The surface in question is a stretch of beta strands and neighbouring loops on an iron chaperone from the Terrabacteria group. The strands offer a mix of hydrophobic and polar side chains, while the loops contribute exposed aromatic rings. A 116-residue nanobody covers this patch with its three CDR loops and part of its framework. Every structure and outcome here comes from computation, and none from a binding measurement.

Target sequence: MAFYSEFLDQLDNQEHRMVLEKVLDWVSETYPQLGGKIAWKQPMFTDHGTFIIGFSVAKNNFAFTPESVTISKFETQIEKTGYTHTPNIVRVPFDAKIDYELIGKMIEFNIEDKKDYSNFFRK

Starting nanobody: EVKLVESGGGLVQPGGSLRLSCAASGSISDFFIIGWYRQTPGKQRDLVADIYFDGSLNYGDSVKGRFTISRDNTKNTVYLQMNSLKPEDTAVYYCYGVDSGLTDYWGQGTQVTVSS

Predicted starting complex, target first:
């Protein structure tokens, strides 16, 4: 049973649940080295005890945070997708095309950048 | 819906101090991140300081050692103590929070002007 199954079960909209399940499954399958846990009501993927990416859901979008450094690094690429972003959040409308390549690049950047990191979040 | 309201901005001389407050209409213990950004005209908002849900603190490089962020969960308030203020600190200061659902909230902003 995936660590995020109870999080997904809380979603009322089954179409939105399907979209987000595909994204979370894709992350798990593509990066099997990542750990997972629910913290602060979010499914979080971790590596060596450090935070890599967290997900959440709202009415019309899902959101993820890869930490602010990573959003800043990929800002131009995020803008090309048409997703909205703030300093810490990327919002993906449920009806948008999911840019798995971009999400993957953010995850890969965090894995490499934090490979020797010992704290959960960047300081 | 959560609302963030800043107070404590104003005009101060170089070397002076100000304390900003950010009052939340909901519990700040529900925030994944809460803190302060600042913006000068024509520029992006820059991190001043924030607090993560695990108590981790971040400061922008230009304010380290001079500014201190803290929070009081019983008052649902986040504070920014600003000491040794410089003209370069002149900006609109925004309270910013991210709740457990990854929804962000911005306050209306409060002007801080450091001038002789």
């Amino acid at each position: 049973m995936a660590f995020y199954s109870e999080f997904l079960d809380q979603l009322d909209n089954q179409e939105h649940r399907m979209v987000l399940e595909k994204v979370l499954d894709w992350v798990s399958e593509t990066y099997p080295q990542l750990g997972g846990k629910i913290a602060w009501k979010q499914p979080m993927f971790t590596d060596h005890g450090t935070f890599i990416i967290g997900f959440s859901v709202a009415k019309n979008n899902f959101a993820f945070t890869p930490e602010s450094v990573t959003i800043s690094k990929f800002e131009t690429q995020i803008e090309k997708t048409g997703y909205t972003h703030t300093p810490n959040i990327v919002r993906v409308p449920f009806d948008a095309k999911i840019d798995y390549e971009l999400i993957g690049k953010m995850i890969e950047f965090n894995i490499e950048d934090k490979k020797d990191y010992s704290n959960f979040f960047r300081k | 819906e959560v609302k963030l309201v800043e107070s404590g901005g104003g005009l101060v001389q170089p070397g002076g101090s100000l304390r900003l407050s950010c009052a939340a209409s909901g519990s700040i213990s529900d925030f994944f991140i809460i803190g302060w950004y600042r913006q000068t005209p024509g520029k992006q908002r820059d991190l001043v300081a924030d607090i993560y849900f695990d108590g981790s603190l971040n400061y922008g490089d230009s304010v380290k050692g001079r500014f201190t962020i803290s929070r009081d969960n019983t008052k649902n308030t986040v504070y920014l103590q600003m000491n040794s203020l410089k003209p370069e600190d002149t900006a609109v200061y925004y309270c910013y929070g991210v709740d457990s659902g990854l929804t962000d909230y911005w306050g209306q902003g409060t002007q801080v002007t450091v001038s002789s």

Numbering runs sequentially along each chain, with no antibody scheme. At the start, the binder's CDR3 lies across the target's strands, while its CDR1 and CDR2 reach the target's W40, M44 and F121. Each trial mutates the current lead, initially this starting design, and is compared with it.

## Trial 1: T103W and D104L

With T103W and D104L in CDR3, predicted binding is greatly reduced. The binder's T103 only grazes the target's R91, but D104 forms a salt bridge with that arginine and a hydrogen bond with the target's T86. Leucine can make neither, and tryptophan adds considerable bulk next door. The variant cannot be placed reliably on the target, and either mutation could be responsible.

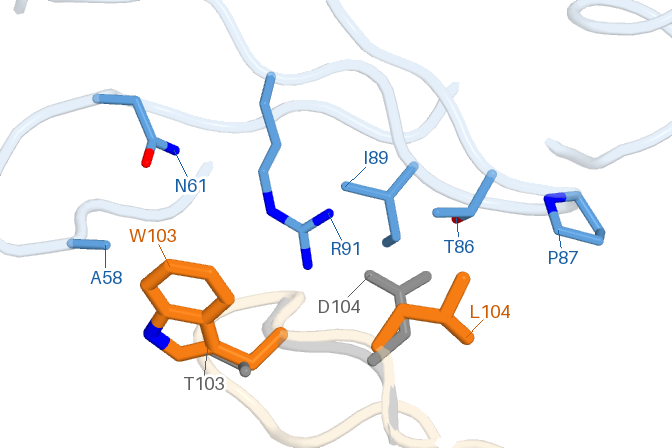
T103W and D104L laid onto the earlier design's pose near the target's T86, I89 and R91, with old side chains gray, new ones orange and target residues blue. These views use one predicted model apiece and draw its polar contacts as dashes; the text follows the consensus of the predictions, so the two can differ.

## Trial 2: L102D

L102D, also in CDR3, is computed to be strongly unfavorable. The leucine nestles among the target's Q42, F55, S56, A63, F64, T65 and I89, whereas the aspartate variant has no dependable pose. A short, charged side chain probably fills this site poorly and pays a price for leaving water.

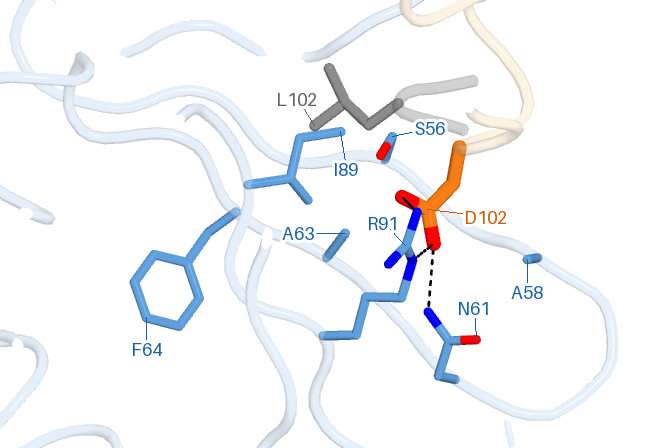
L102D among the target's S56, A63, F64, I89 and R91.

## Trial 3: I33Y and T103A

Pairing I33Y in CDR1 with T103A in CDR3 gives a design predicted to bind more weakly. The binder's I33 rests against the target's N88, and T103 has just its faint contact with R91. A tyrosine may crowd N88, but the variant's position is too uncertain to show this, and neither mutation is tested alone.

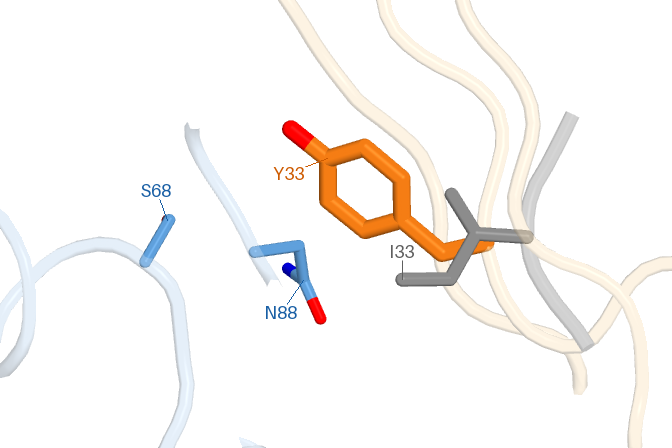
I33Y beside the target's S68 and N88.

## Trial 4: F31N and S100I

Under F31N in CDR1 and S100I in CDR3, the modelled interface deteriorates sharply. Both original residues sit by the target's W40, with F31 brushing it and S100 lying against it. No trustworthy pose emerges. Removing the ring might alter CDR1's shape, or isoleucine might be too bulky beside the tryptophan.

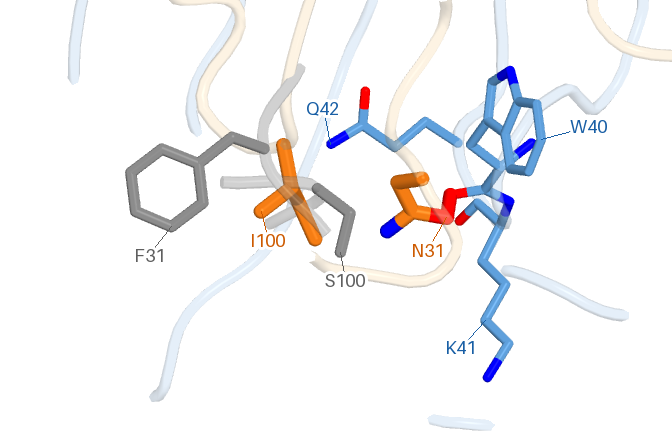
F31N and S100I near the target's W40, K41 and Q42.

## Trial 5: Y96A

Y96A, at the base of CDR3, reduces predicted binding. The tyrosine leans on the target's P87 and hydrogen bonds to its T86, and the alanine variant is not placed with any certainty. Aromatic rings pair well with proline, so losing both ring and hydroxyl plausibly removes a useful support.

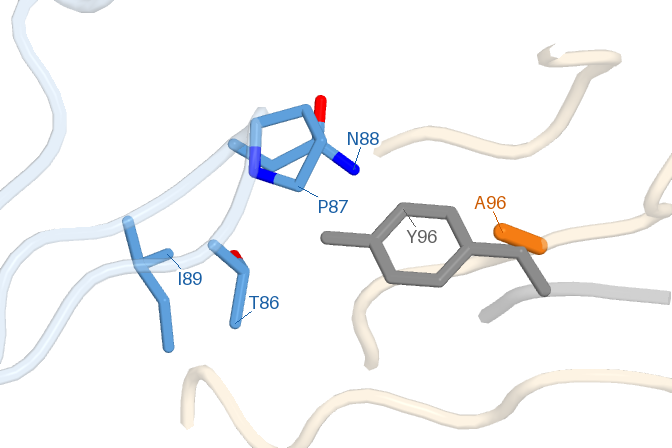
Y96A next to the target's T86, P87, N88 and I89.

## Trial 6: I33L and F53L

The combination of I33L in CDR1 and F53L in CDR2 is computed to be unfavorable. L33 still meets the target's N88, while L53 keeps W40 but gives up M44 and F121. Elsewhere, the binder's F32 trades the target's W40 for T65, and its L102 loses Q42 and A63. That loosening in CDR3 may matter, though it cannot be traced to one mutation.

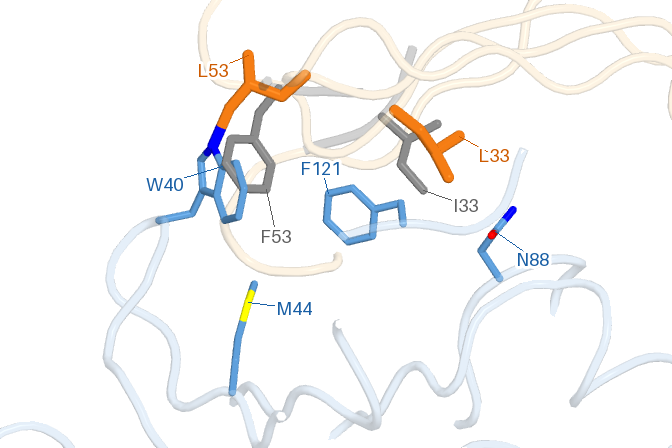
I33L and F53L with the target's W40, M44, N88 and F121.

## Trial 7: D104I

With D104I alone, the nanobody is predicted to bind far more weakly. Isoleucine cannot reproduce the aspartate's salt bridge to the target's R91 or its hydrogen bond to T86, and no reliable complex results. Together with trial 1, this suggests that the site wants a carboxylate, for which hydrophobic bulk is a poor substitute.

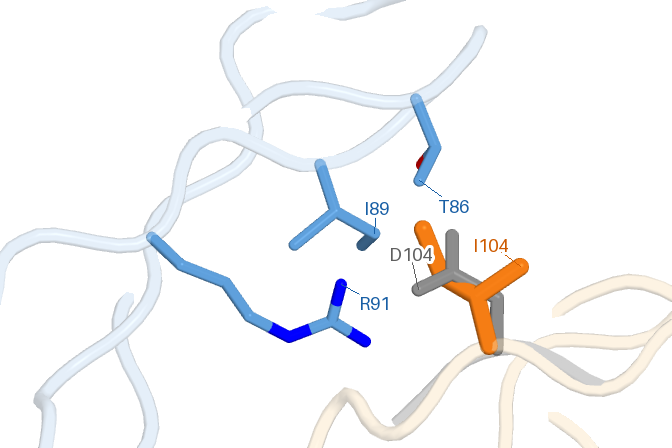
D104I laid onto the earlier design's pose, beside the target's T86, I89 and R91.

## Trial 8: F53I

F53I in CDR2 improves the modelled interface and becomes the current lead. Isoleucine stays against the target's W40 but lets go of M44 and F121. The binder's D54 now reaches W40, while its S100 no longer does. A compact, branched side chain may let CDR2 settle better against the tryptophan. The contacts alone do not explain the gain, since L53 touches the same target residue in trial 6, albeit with a second mutation present.

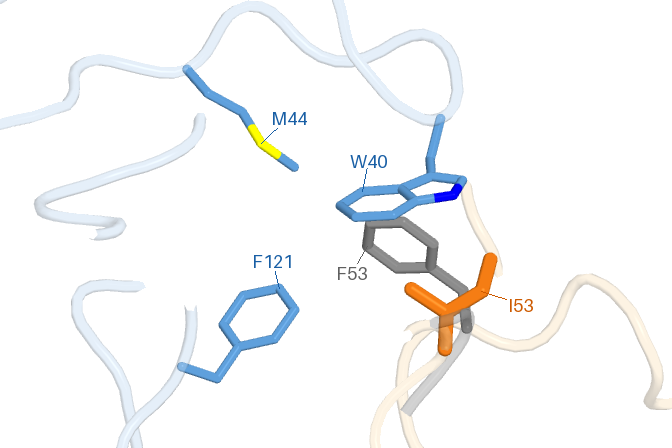
F53I near the target's W40, M44 and F121.

## Trial 9: L102Y

L102Y yields a design predicted to bind more tightly, so it joins I53 in the current lead. Tyrosine retains the leucine's contacts with the target's Q42, F55, S56, A63, T65 and I89, along with a backbone hydrogen bond to R91. It exchanges F64 for G54, and the binder's F32 leaves the target's W40. Glycine has no side chain, so the target's G54 probably leaves room for a long, flat ring.

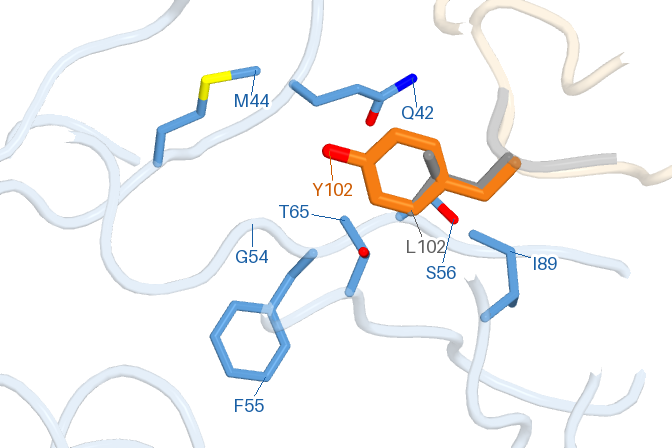
L102Y among the target's Q42, G54, F55, S56, T65 and I89.

## Trial 10: N58E

After N58E in CDR2, predicted binding is essentially unchanged. The asparagine lies against the target's K123, whereas the glutamate only skims S68, R122 and K123. A negative charge looks well suited to these basic neighbours, yet no salt bridge appears. The current lead keeps N58.

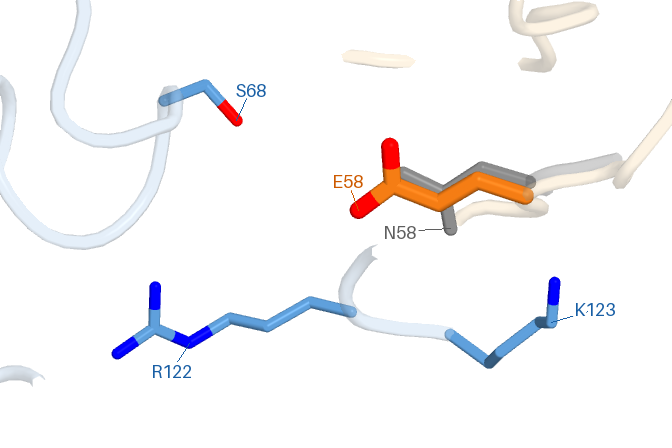
N58E near the target's S68, R122 and K123.

## Trial 11: S100A

S100A in CDR3 is computed to be about neutral, and the current lead stands. By now this position hydrogen bonds to the target's Q42 through its backbone, which alanine does equally well. The serine hydroxyl therefore seems dispensable, at least when the replacement is small.

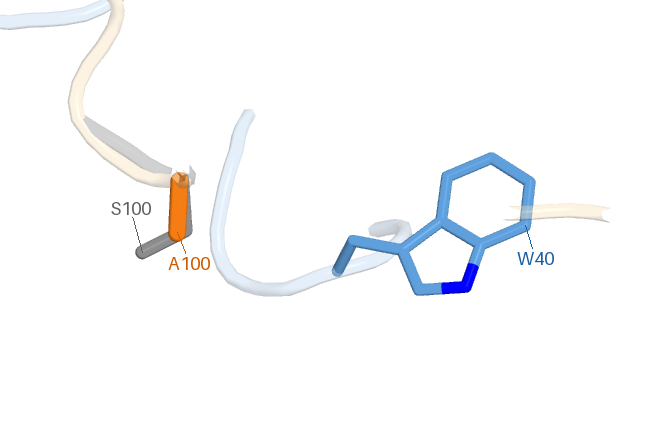
S100A beside the target's W40.

## Trial 12: I53F and Y102F

Combining the reversion I53F with Y102F makes the modelled interface deteriorate markedly. F53 touches the target's W40 and F121, and the binder's S100 takes back the W40 contact from D54. F102 has the same partners as the tyrosine. Undoing trial 8 probably costs something, and the missing hydroxyl may too, but the contacts do not account for so large a drop.

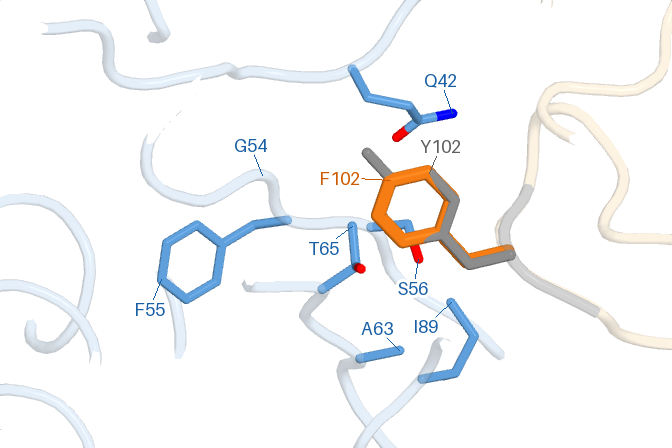
Y102F among the target's Q42, G54, F55, S56, A63, T65 and I89.

## Trial 13: S56Y

S56Y, in the binder's CDR2, is computed to be highly unfavorable. The serine lightly touches the target's F121 and K123. Tyrosine makes fuller contact with K123, and the binder's Y102 picks up the target's F64. These added contacts leave the loss unexplained, although a large ring may disturb a turn that suits a small residue.

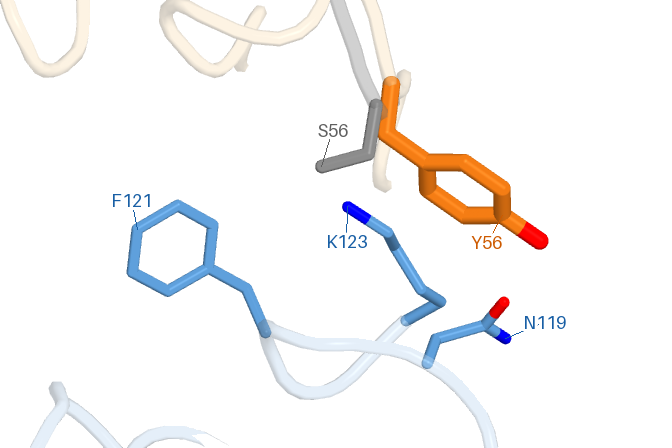
The binder's S56Y near the target's N119, F121 and K123.

## Trial 14: Y52H and Y102G

When Y52H in CDR2 accompanies Y102G in CDR3, predicted binding is severely reduced. Y52 normally rests on the target's F121, and Y102 fills the site between its Q42 and I89. The variant finds no convincing pose. Glycine would empty that site and make the loop more flexible, making it the likelier cause, but the histidine's effect is not separated out.

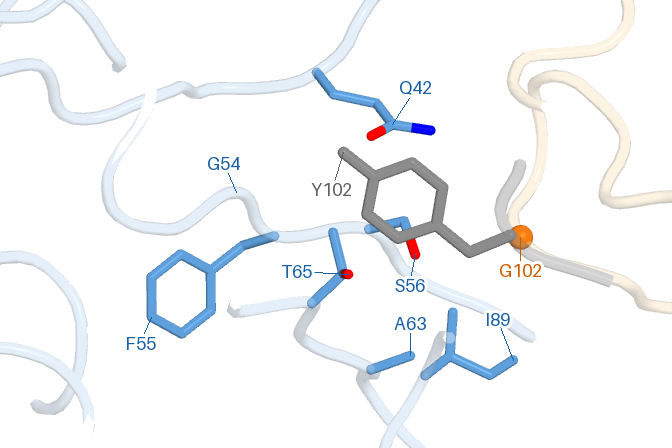
Y102G with the target's Q42, G54, F55, S56, A63, T65 and I89.

## Trial 15: Y102I

The single mutation Y102I is predicted to make the nanobody bind much more weakly. Isoleucine holds on to the target's Q42, F55, S56 and I89 but loses G54, A63, T65 and the backbone hydrogen bond to R91. The binder's F32 shifts from T65 to W40, and its D54 loses W40. Being hydrophobic is apparently not enough: a side chain that branches close to the backbone seems to lack the reach of leucine or tyrosine.

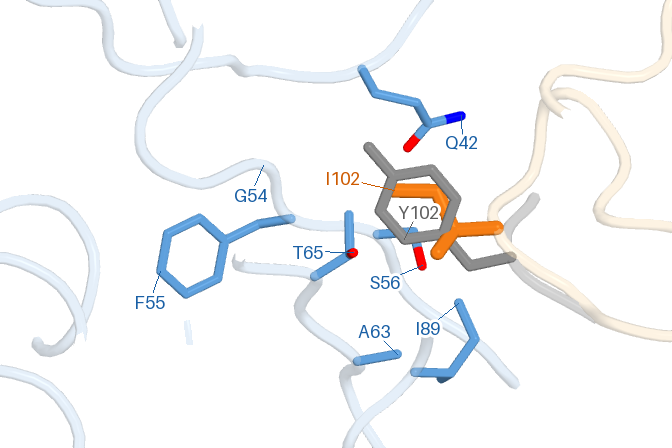
Y102I among the target's Q42, G54, F55, S56, A63, T65 and I89.

## Trial 16: Y52K and N58E

With Y52K and N58E together in CDR2, predicted binding is improved, and both mutations enter the current lead. K52 lies against the target's F121 as the tyrosine did, E58 meets K123, and the binder's framework Y37 gains a hydrogen bond to the target's N88. Lysine's long chain and positive charge can both suit an aromatic face. N58E alone is neutral in trial 10, which points to the lysine, though the gain may require the pair.

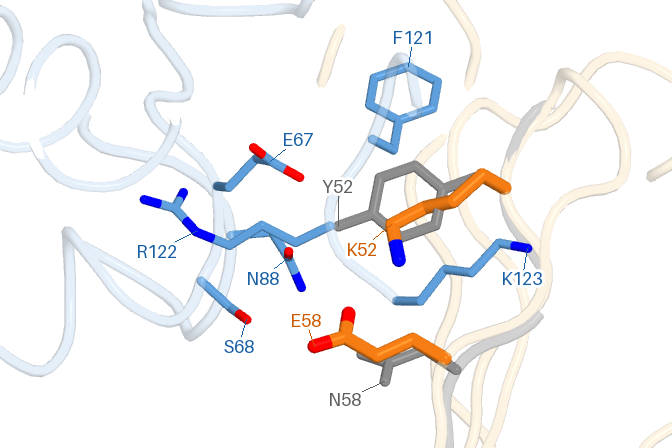
Y52K and N58E near the target's E67, S68, N88, F121, R122 and K123.

## What this target wants

The best design overall carries Y52K, F53I, N58E and L102Y, and is predicted to bind far more tightly than the starting nanobody.

Final sequence: EVKLVESGGGLVQPGGSLRLSCAASGSISDFFIIGWYRQTPGKQRDLVADIKIDGSLEYGDSVKGRFTISRDNTKNTVYLQMNSLKPEDTAVYYCYGVDSGYTDYWGQGTQVTVSS

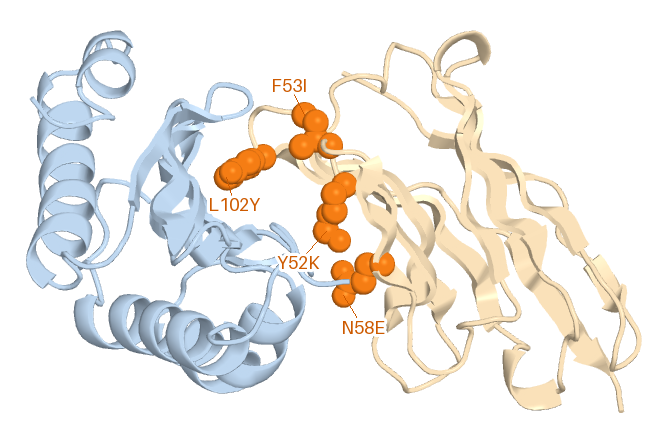
The whole final complex, with the target pale blue, the binder pale orange and side chains that differ from the start as orange spheres.

The predictions favor an interface anchored by CDR3. Binder position 102 does best with a tyrosine that reaches across the target's strands to G54, A63 and T65. Position 104 favors aspartate, paired with the target's R91 and T86. Position 96 favors tyrosine over alanine, and in the final model its ring joins the binder's Y37 and W106 around the target's P87, while both tyrosines hydrogen bond to N88.

In CDR2, the predictions prefer isoleucine to phenylalanine at 53, against the target's W40, and lysine at 52 with glutamate at 58, facing F121 and K123. Serine does well at binder position 56, and either serine or alanine serves at 100.

The changes computed to be most harmful on their own are aspartate or isoleucine at 102, isoleucine at 104 and tyrosine at 56. Extra contacts are no guarantee of a gain, and the modelled interface appears to reward side chains whose shape and charge match their particular site.